User: What surface does this minibinder cover? The target is an NR LBD domain-containing protein from Meloidogyne enterolobii.

Target sequence: MPAYGFKKNTLFLNDDKMIKWIEFTFTKSVAHFNRASLTKVEFALLIAIILSKSDAKDLTPEGKELLLNESIKYTKILLRYSQQRLGLIEGAQRLDECFRLINRSIEMNIL

Starting binder: LEALVRARRGFIDAVERVEDSDDDDEEDEERLTDAAQRLAREFFRYYKKHRKHGGSRADISKFFFFIFFVLFFFLF

The two are predicted to dock like this:
């Protein structure tokens, strides 16, 4: 079978500024996320929450509403998952820790 | 619209499979990664569709976050 590393390079775009931004973000964000010891479930749900952030100023009201509803869905799943693993109080604290990771990542990218 | 809802359903199903599985992590984790990629693509399409005119760097930032996390999962 031919090697199928085909689309990974295509997905990263050929812009040198984007490549440097990705390397910077990877270096900074990996350290913070590794310290949190995220499970794969937590990682996937945090990605979905980041993707569904509704606070972009250039979205239509309809777009903001749908993204907020999606964010609420993923947040509820993450909370349930964390509380099932860690208990009612510690699970809520874990959710707060996860949101602090998101906020830190947003701060780095905005600035 | 229907594509984003379908991608969400596939993503949630993949999350639940990983939650329920202790021994078959590798297959379930690969399916979760694939579902997350599909979900991100549908969000990107939806975001482009519902963005105000004039262009925004918010789409690019969310795209880069997704690419970064996908690379992290695939490479390490």
């Amino acid at each position: 079978m031919p090697a199928y590393g085909f689309k990974k390079n295509t997905l990263f775009l050929n812009d040198d500024k984007m490549i440097k931004w990705i390397e910077f973000t990877f270096t900074k964000s990996v350290a913070h996320f590794n310290r949190a010891s995220l499970t794969k479930v937590e990682f996937a749900l945090l990605i979905a929450i980041i993707l569904s952030k509704s606070d972009a100023k250039d979205l239509t009201p309809e777009g903001k509403e749908l993204l907020l509803n999606e964010s609420i869905k993923y947040t509820k799943i993450l909370l349930r998952y964390s509380q099932q693993r860690l208990g009612l109080i510690e699970g809520a604290q874990r959710l707060d820790e996860c949101f602090r990771l998101i906020n830190r990542s947003i701060e780095m990218n905005i600035l | 619209l229907e594509a984003l809802v379908r991608a969400r359903r596939g993503f949630i199903d993949a999350v639940e499979r990983v939650e329920d599985s202790d021994d078959d992590d590798e297959e379930d984790e690969e399916r979760l990664t694939d579902a997350a990629q599909r979900l991100a693509r549908e969000f990107f399409r939806y975001y482009k569709k519902h963005r105000k005119h004039g262009g925004s760097r918010a789409d690019i930032s969310k795209f880069f976050f997704f690419i970064f996390f996908v690379l992290f999962f695939f490479l390490f």

Model: The three-helix binder covers a largely helical surface, with hydrophobic patches bordered by charged residues and loops. All structures and outcomes here are computational predictions, not measurements, and would need experiments to confirm them.

User: What happens with V15M in the binder's first helix and F73V in its third?

Model: The candidate ranks lower than the start. Binder Val15 sits at the edge of target Val41, Leu45 and Ile77, while binder Phe73 rests against target Phe43. The mutant has no reliable pose, so neither mutation can be singled out.

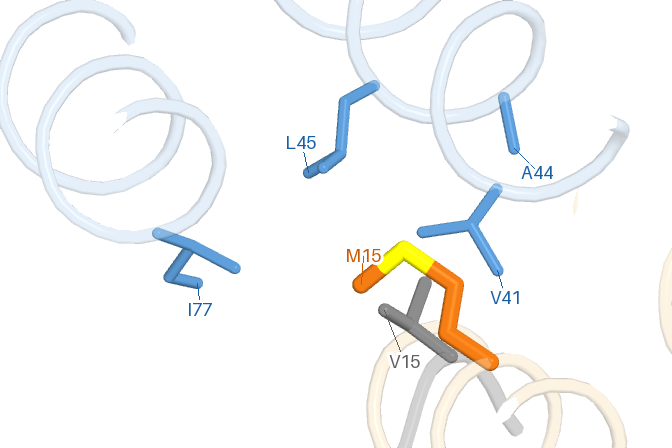
V15M near target Val41, Ala44, Leu45 and Ile77, with the old side chain gray, the new one orange and target residues blue. Dashes in these pictures mark polar contacts in a single prediction; the text counts only contacts that most of the models share.

User: And D59R, in the third helix?

Model: Computed binding goes up, making this the best design so far. Binder Asp59 has no consistent contact, and arginine only grazes target Ala56. However, the pose shifts, bringing binder Phe63, Val70 and Phe74 against target Leu51, Ile47 and Phe43, respectively. Reversing the charge near target Asp55 and Asp58 may favor this arrangement.

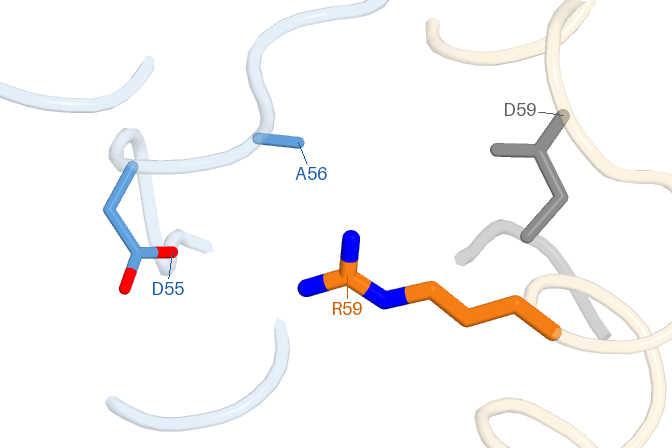
D59R near target Asp55 and Ala56, with the old binder overlaid on the new pose.

User: With Arg59 in place, what does R8K do in the first helix?

Model: It falls far behind in the prediction. Binder Arg8 forms a salt bridge with target Glu70 and lies against Lys73 and Tyr74. Lysine keeps only a contact with Glu70, without the bridge, and binder Ala40 loses target Leu51. Positive charge alone seems insufficient: arginine's reach and broad, flat tip probably matter.

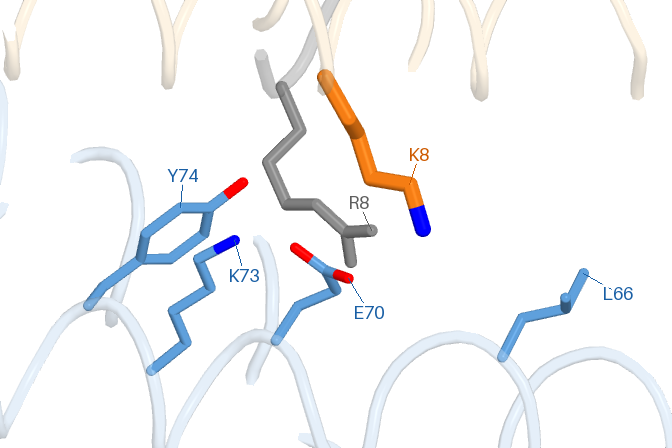
R8K beside target Leu66, Glu70, Lys73 and Tyr74.

User: How about L1N, at the binder's N-terminus?

Model: This candidate scores above the best design so far, so Asn1 is carried forward with Arg59. Leucine and asparagine both just brush target Leu66, leaving the gain unexplained by contacts. A polar residue may simply suit an exposed chain end.

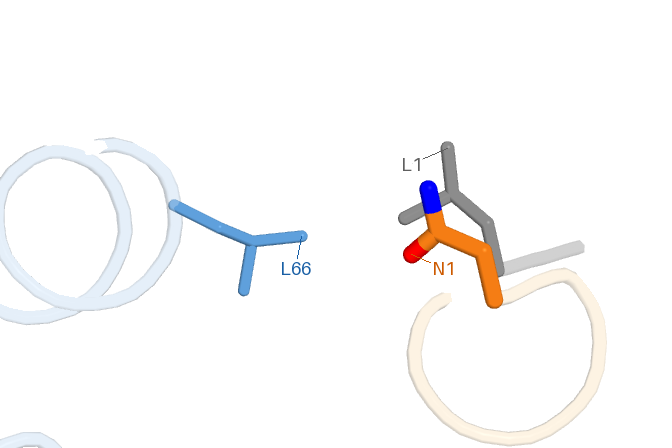
L1N next to target Leu66.

User: Does F69M, in the third helix, change anything?

Model: Predicted binding stays about level, and the mutation is not kept. In the current pose, binder Phe69 touches target Ile22 and Phe26, whereas methionine reaches only Phe26. The ring appears dispensable when a flexible hydrophobic chain replaces it.

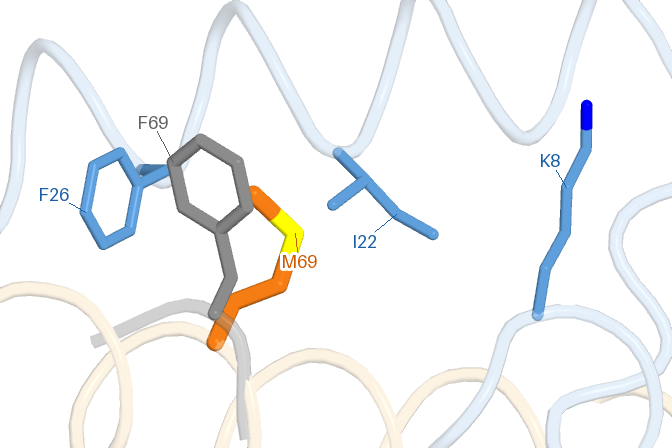
F69M with target Lys8, Ile22 and Phe26.

User: What about F65I, a turn earlier?

Model: It ranks about the same, so Phe65 stays. That binder ring contacts target Phe12, Met18 and Ile22, while the shorter, branched isoleucine finds no regular partner. The pose shifts, and binder Phe66 and Phe69 lose target Ser29 and Phe26. These losses cost surprisingly little, perhaps because this helix can settle in several ways.

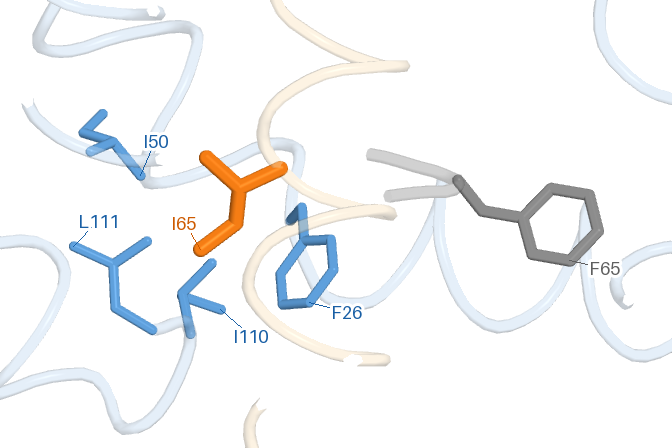
F65I with target Phe26, Ile50, Ile110 and Leu111, the old binder superimposed on the new pose.

User: And adding a hydroxyl with F73Y?

Model: The prediction hardly moves, and tyrosine is not adopted. Binder Phe73 has no stable contact in the best design so far. Tyrosine reaches target Phe26, but binder Phe66 loses target Leu111, so the changes may offset each other.

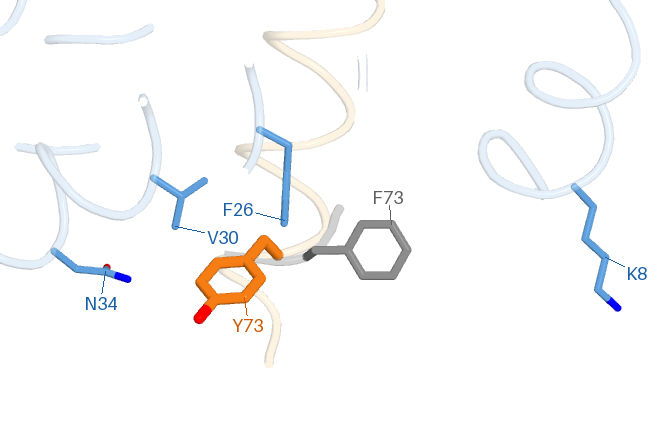
F73Y near target Lys8, Phe26, Val30 and Asn34.

User: How do V15A and F69L fare together?

Model: Computed binding drops sharply. Binder Ala15 retains only a faint contact with target Ile77, losing Val41 and Leu45. Binder Leu69, like methionine earlier, keeps target Phe26 alone. Elsewhere, binder Tyr47 loses its hydrogen bond to the backbone of target Leu51. Since F69M is tolerated and both candidates altering Val15 rank lower, suspicion falls on position 15, but no variant isolates it.

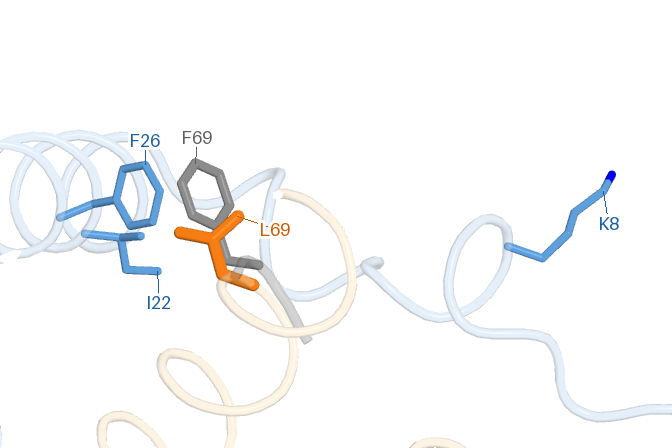
F69L with target Lys8, Ile22 and Phe26.

User: What does V18M do in the first helix?

Model: It scores roughly level, so valine remains. Binder Val18 sits against target Val41, while methionine only skims Lys40 and Val41, and binder Glu19 loses its Val41 contact. Snug packing seems unnecessary at this spot.

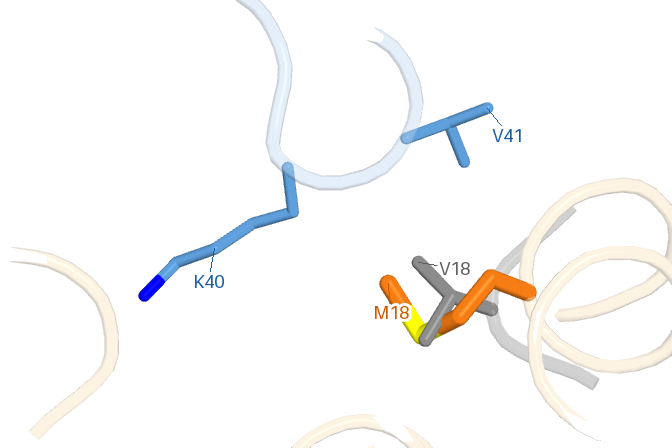
V18M beside target Lys40 and Val41.

User: And I12Y, on the same helix?

Model: That candidate ranks far lower. Binder Ile12 makes a hydrophobic contact with target Ile77, and with tyrosine no dependable pose emerges. A long, rigid ring may not fit where the compact isoleucine does, though that remains an inference.

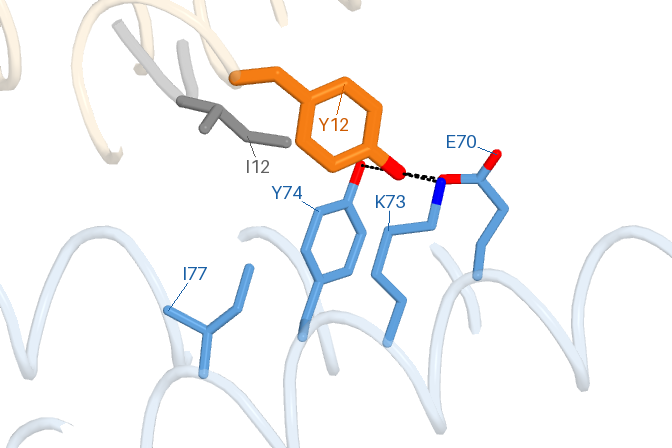
I12Y near target Glu70, Lys73, Tyr74 and Ile77.

User: What comes of pairing E19A with H50N, at the end of the second helix?

Model: Computed binding is essentially unchanged, and neither is kept. Binder Ala19 still touches target Val41 and Tyr81 but cannot form glutamate's salt bridge with Arg80. Binder His50 hydrogen-bonds to target Thr60 and contacts Gly63, whereas asparagine merely grazes Asp58, Leu59 and Thr60. A new backbone hydrogen bond from binder Leu75 to target Lys40 may compensate.

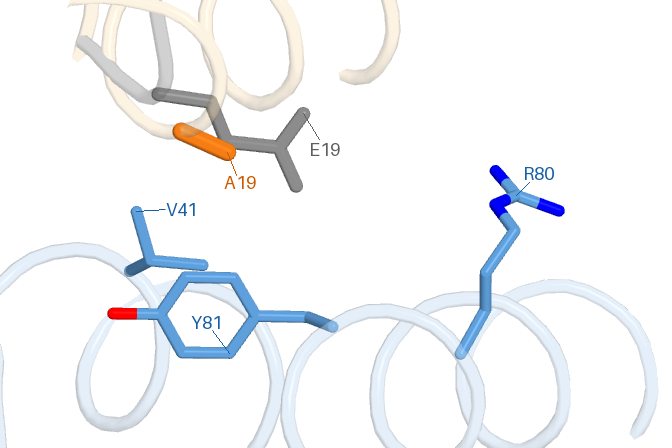
E19A with target Val41, Arg80 and Tyr81.

User: And H50S by itself?

Model: It ties, more or less, with the best design so far, which keeps histidine. Binder Ser50 preserves the backbone-to-backbone hydrogen bond with target Thr60 but gives up the other Thr60 bond and the Gly63 contact. Together with the asparagine result, this suggests the histidine ring is not essential.

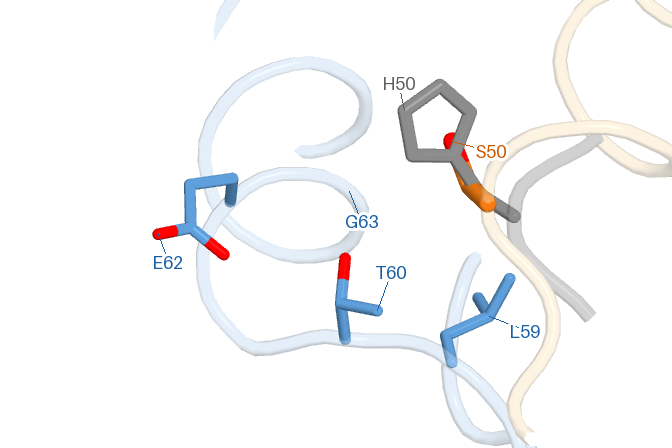
H50S beside target Leu59, Thr60, Glu62 and Gly63.

User: What about F76M, at the binder's C-terminus?

Model: The ranking barely changes, and Phe76 stays. It has no persistent target contact in this pose, and methionine only brushes target Lys40. Exchanging hydrophobic residues at a loosely held end apparently matters little.

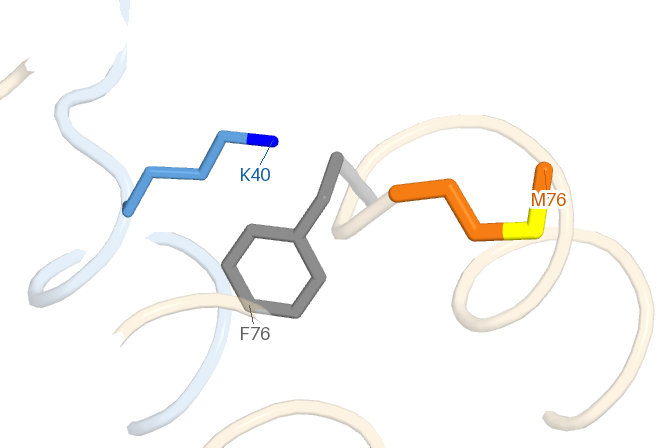
F76M next to target Lys40.

User: How does K48L in the second helix do alongside S61F in the third?

Model: The pair comes out ahead in the prediction, and both join the best design so far. Neither position contacts the target consistently, before or after. Elsewhere, binder Tyr46 gains a hydrogen bond to the backbone of target Gly63, and binder Tyr47 and Leu32 reach target Ala56 and Lys40, while some other contacts disappear. The added hydrophobic side chains might adjust how the binder's helices sit, but the credit cannot be divided.

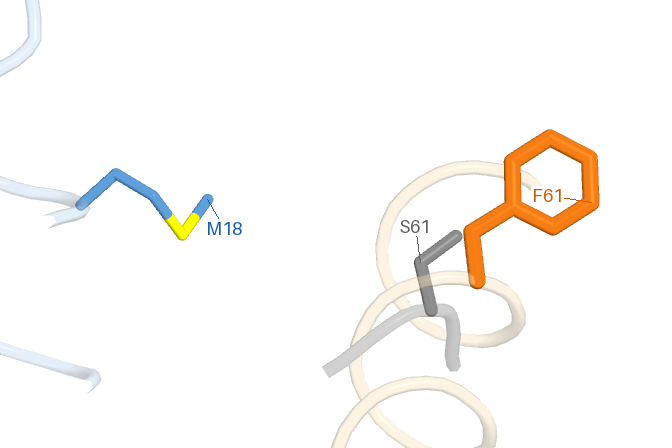
S61F near target Met18.

User: From there, what about K52L in the loop after the second helix, with K62R in the third helix?

Model: This candidate scores far below. Binder Leu52 keeps lysine's contacts with target Asp58, Leu59 and Thr60 but loses the hydrogen bond to the Lys57 backbone. Binder Arg62 adds target Met18 to the existing Trp21 contact. Meanwhile, binder Arg59 loses a salt bridge with target Asp58, and binder Tyr46 its bond to target Gly63. A weakened polar network is a plausible cause, though either mutation could be responsible.

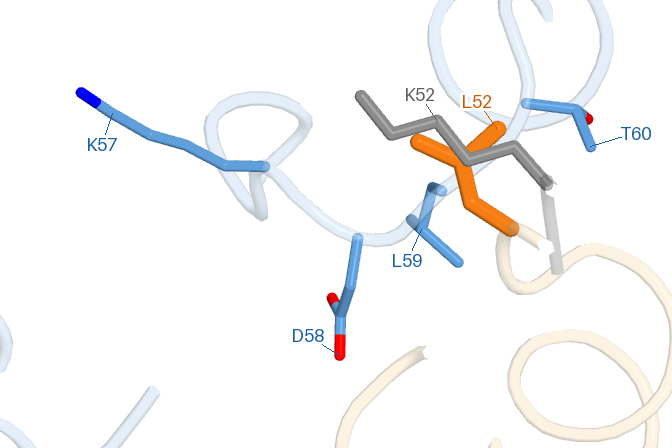
K52L against target Lys57, Asp58, Leu59 and Thr60.

User: And F63W, in the third helix?

Model: Computed binding goes down, so phenylalanine is retained. Binder Phe63 nestles against target Ile50, Lys53 and Leu111, and tryptophan loses Ile50. Hydrogen bonds from binder Tyr46, Lys52 and Ser56 to target Gly63, Lys57 and Asp58 also vanish. The larger ring may nudge the binder away from that loop.

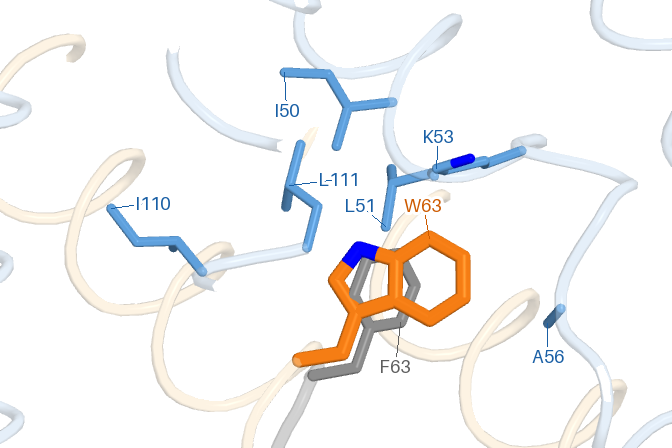
F63W among target Ile50, Leu51, Lys53, Ala56, Ile110 and Leu111.

User: Which design is best overall?

Model: The one carrying L1N, K48L, D59R and S61F. It ranks far above the start, with a confidently predicted interface.

Final binder: NEALVRARRGFIDAVERVEDSDDDDEEDEERLTDAAQRLAREFFRYYLKHRKHGGSRARIFKFFFFIFFVLFFFLF

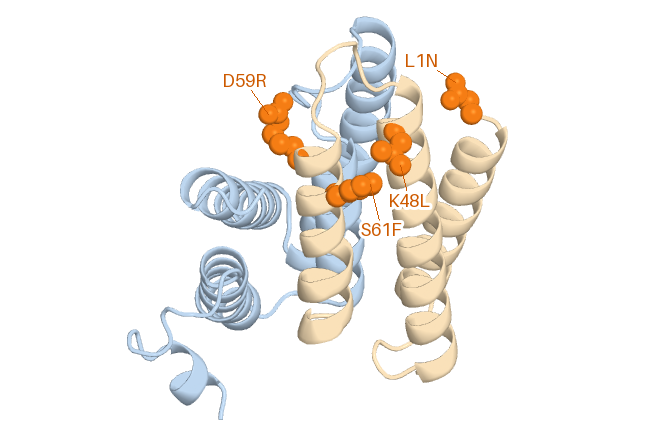
The whole final complex, with the target pale blue, the binder pale orange and the side chains that differ from the start as orange spheres.

User: So what does this target want from a binder?

Model: The predictions favor a hydrophobic core with well-placed polar contacts around it. On the binder's first helix, that means arginine at 8 for target Glu70, compact isoleucine at 12 for target Ile77, and probably valine at 15. Binder Phe11 and Phe43, both untested, cover target Ala44, Leu45, Ala48, Leu51 and Leu67 between them.

Around the target's loop, the predictions favor binder Arg59 near target Asp58 and Phe63 against target Ile50. Binder Tyr46, Tyr47 and Lys52 supply hydrogen bonds to the target backbone. Binder Asn1 and the Leu48 and Phe61 pair are predicted to help with little direct contact, while positions 18, 50, 65 and 76 tolerate the substitutions tried.

The models argue against lysine at 8, bulkier rings at 12 or 63, and combining K52L with K62R. Changes at 15 also deserve caution.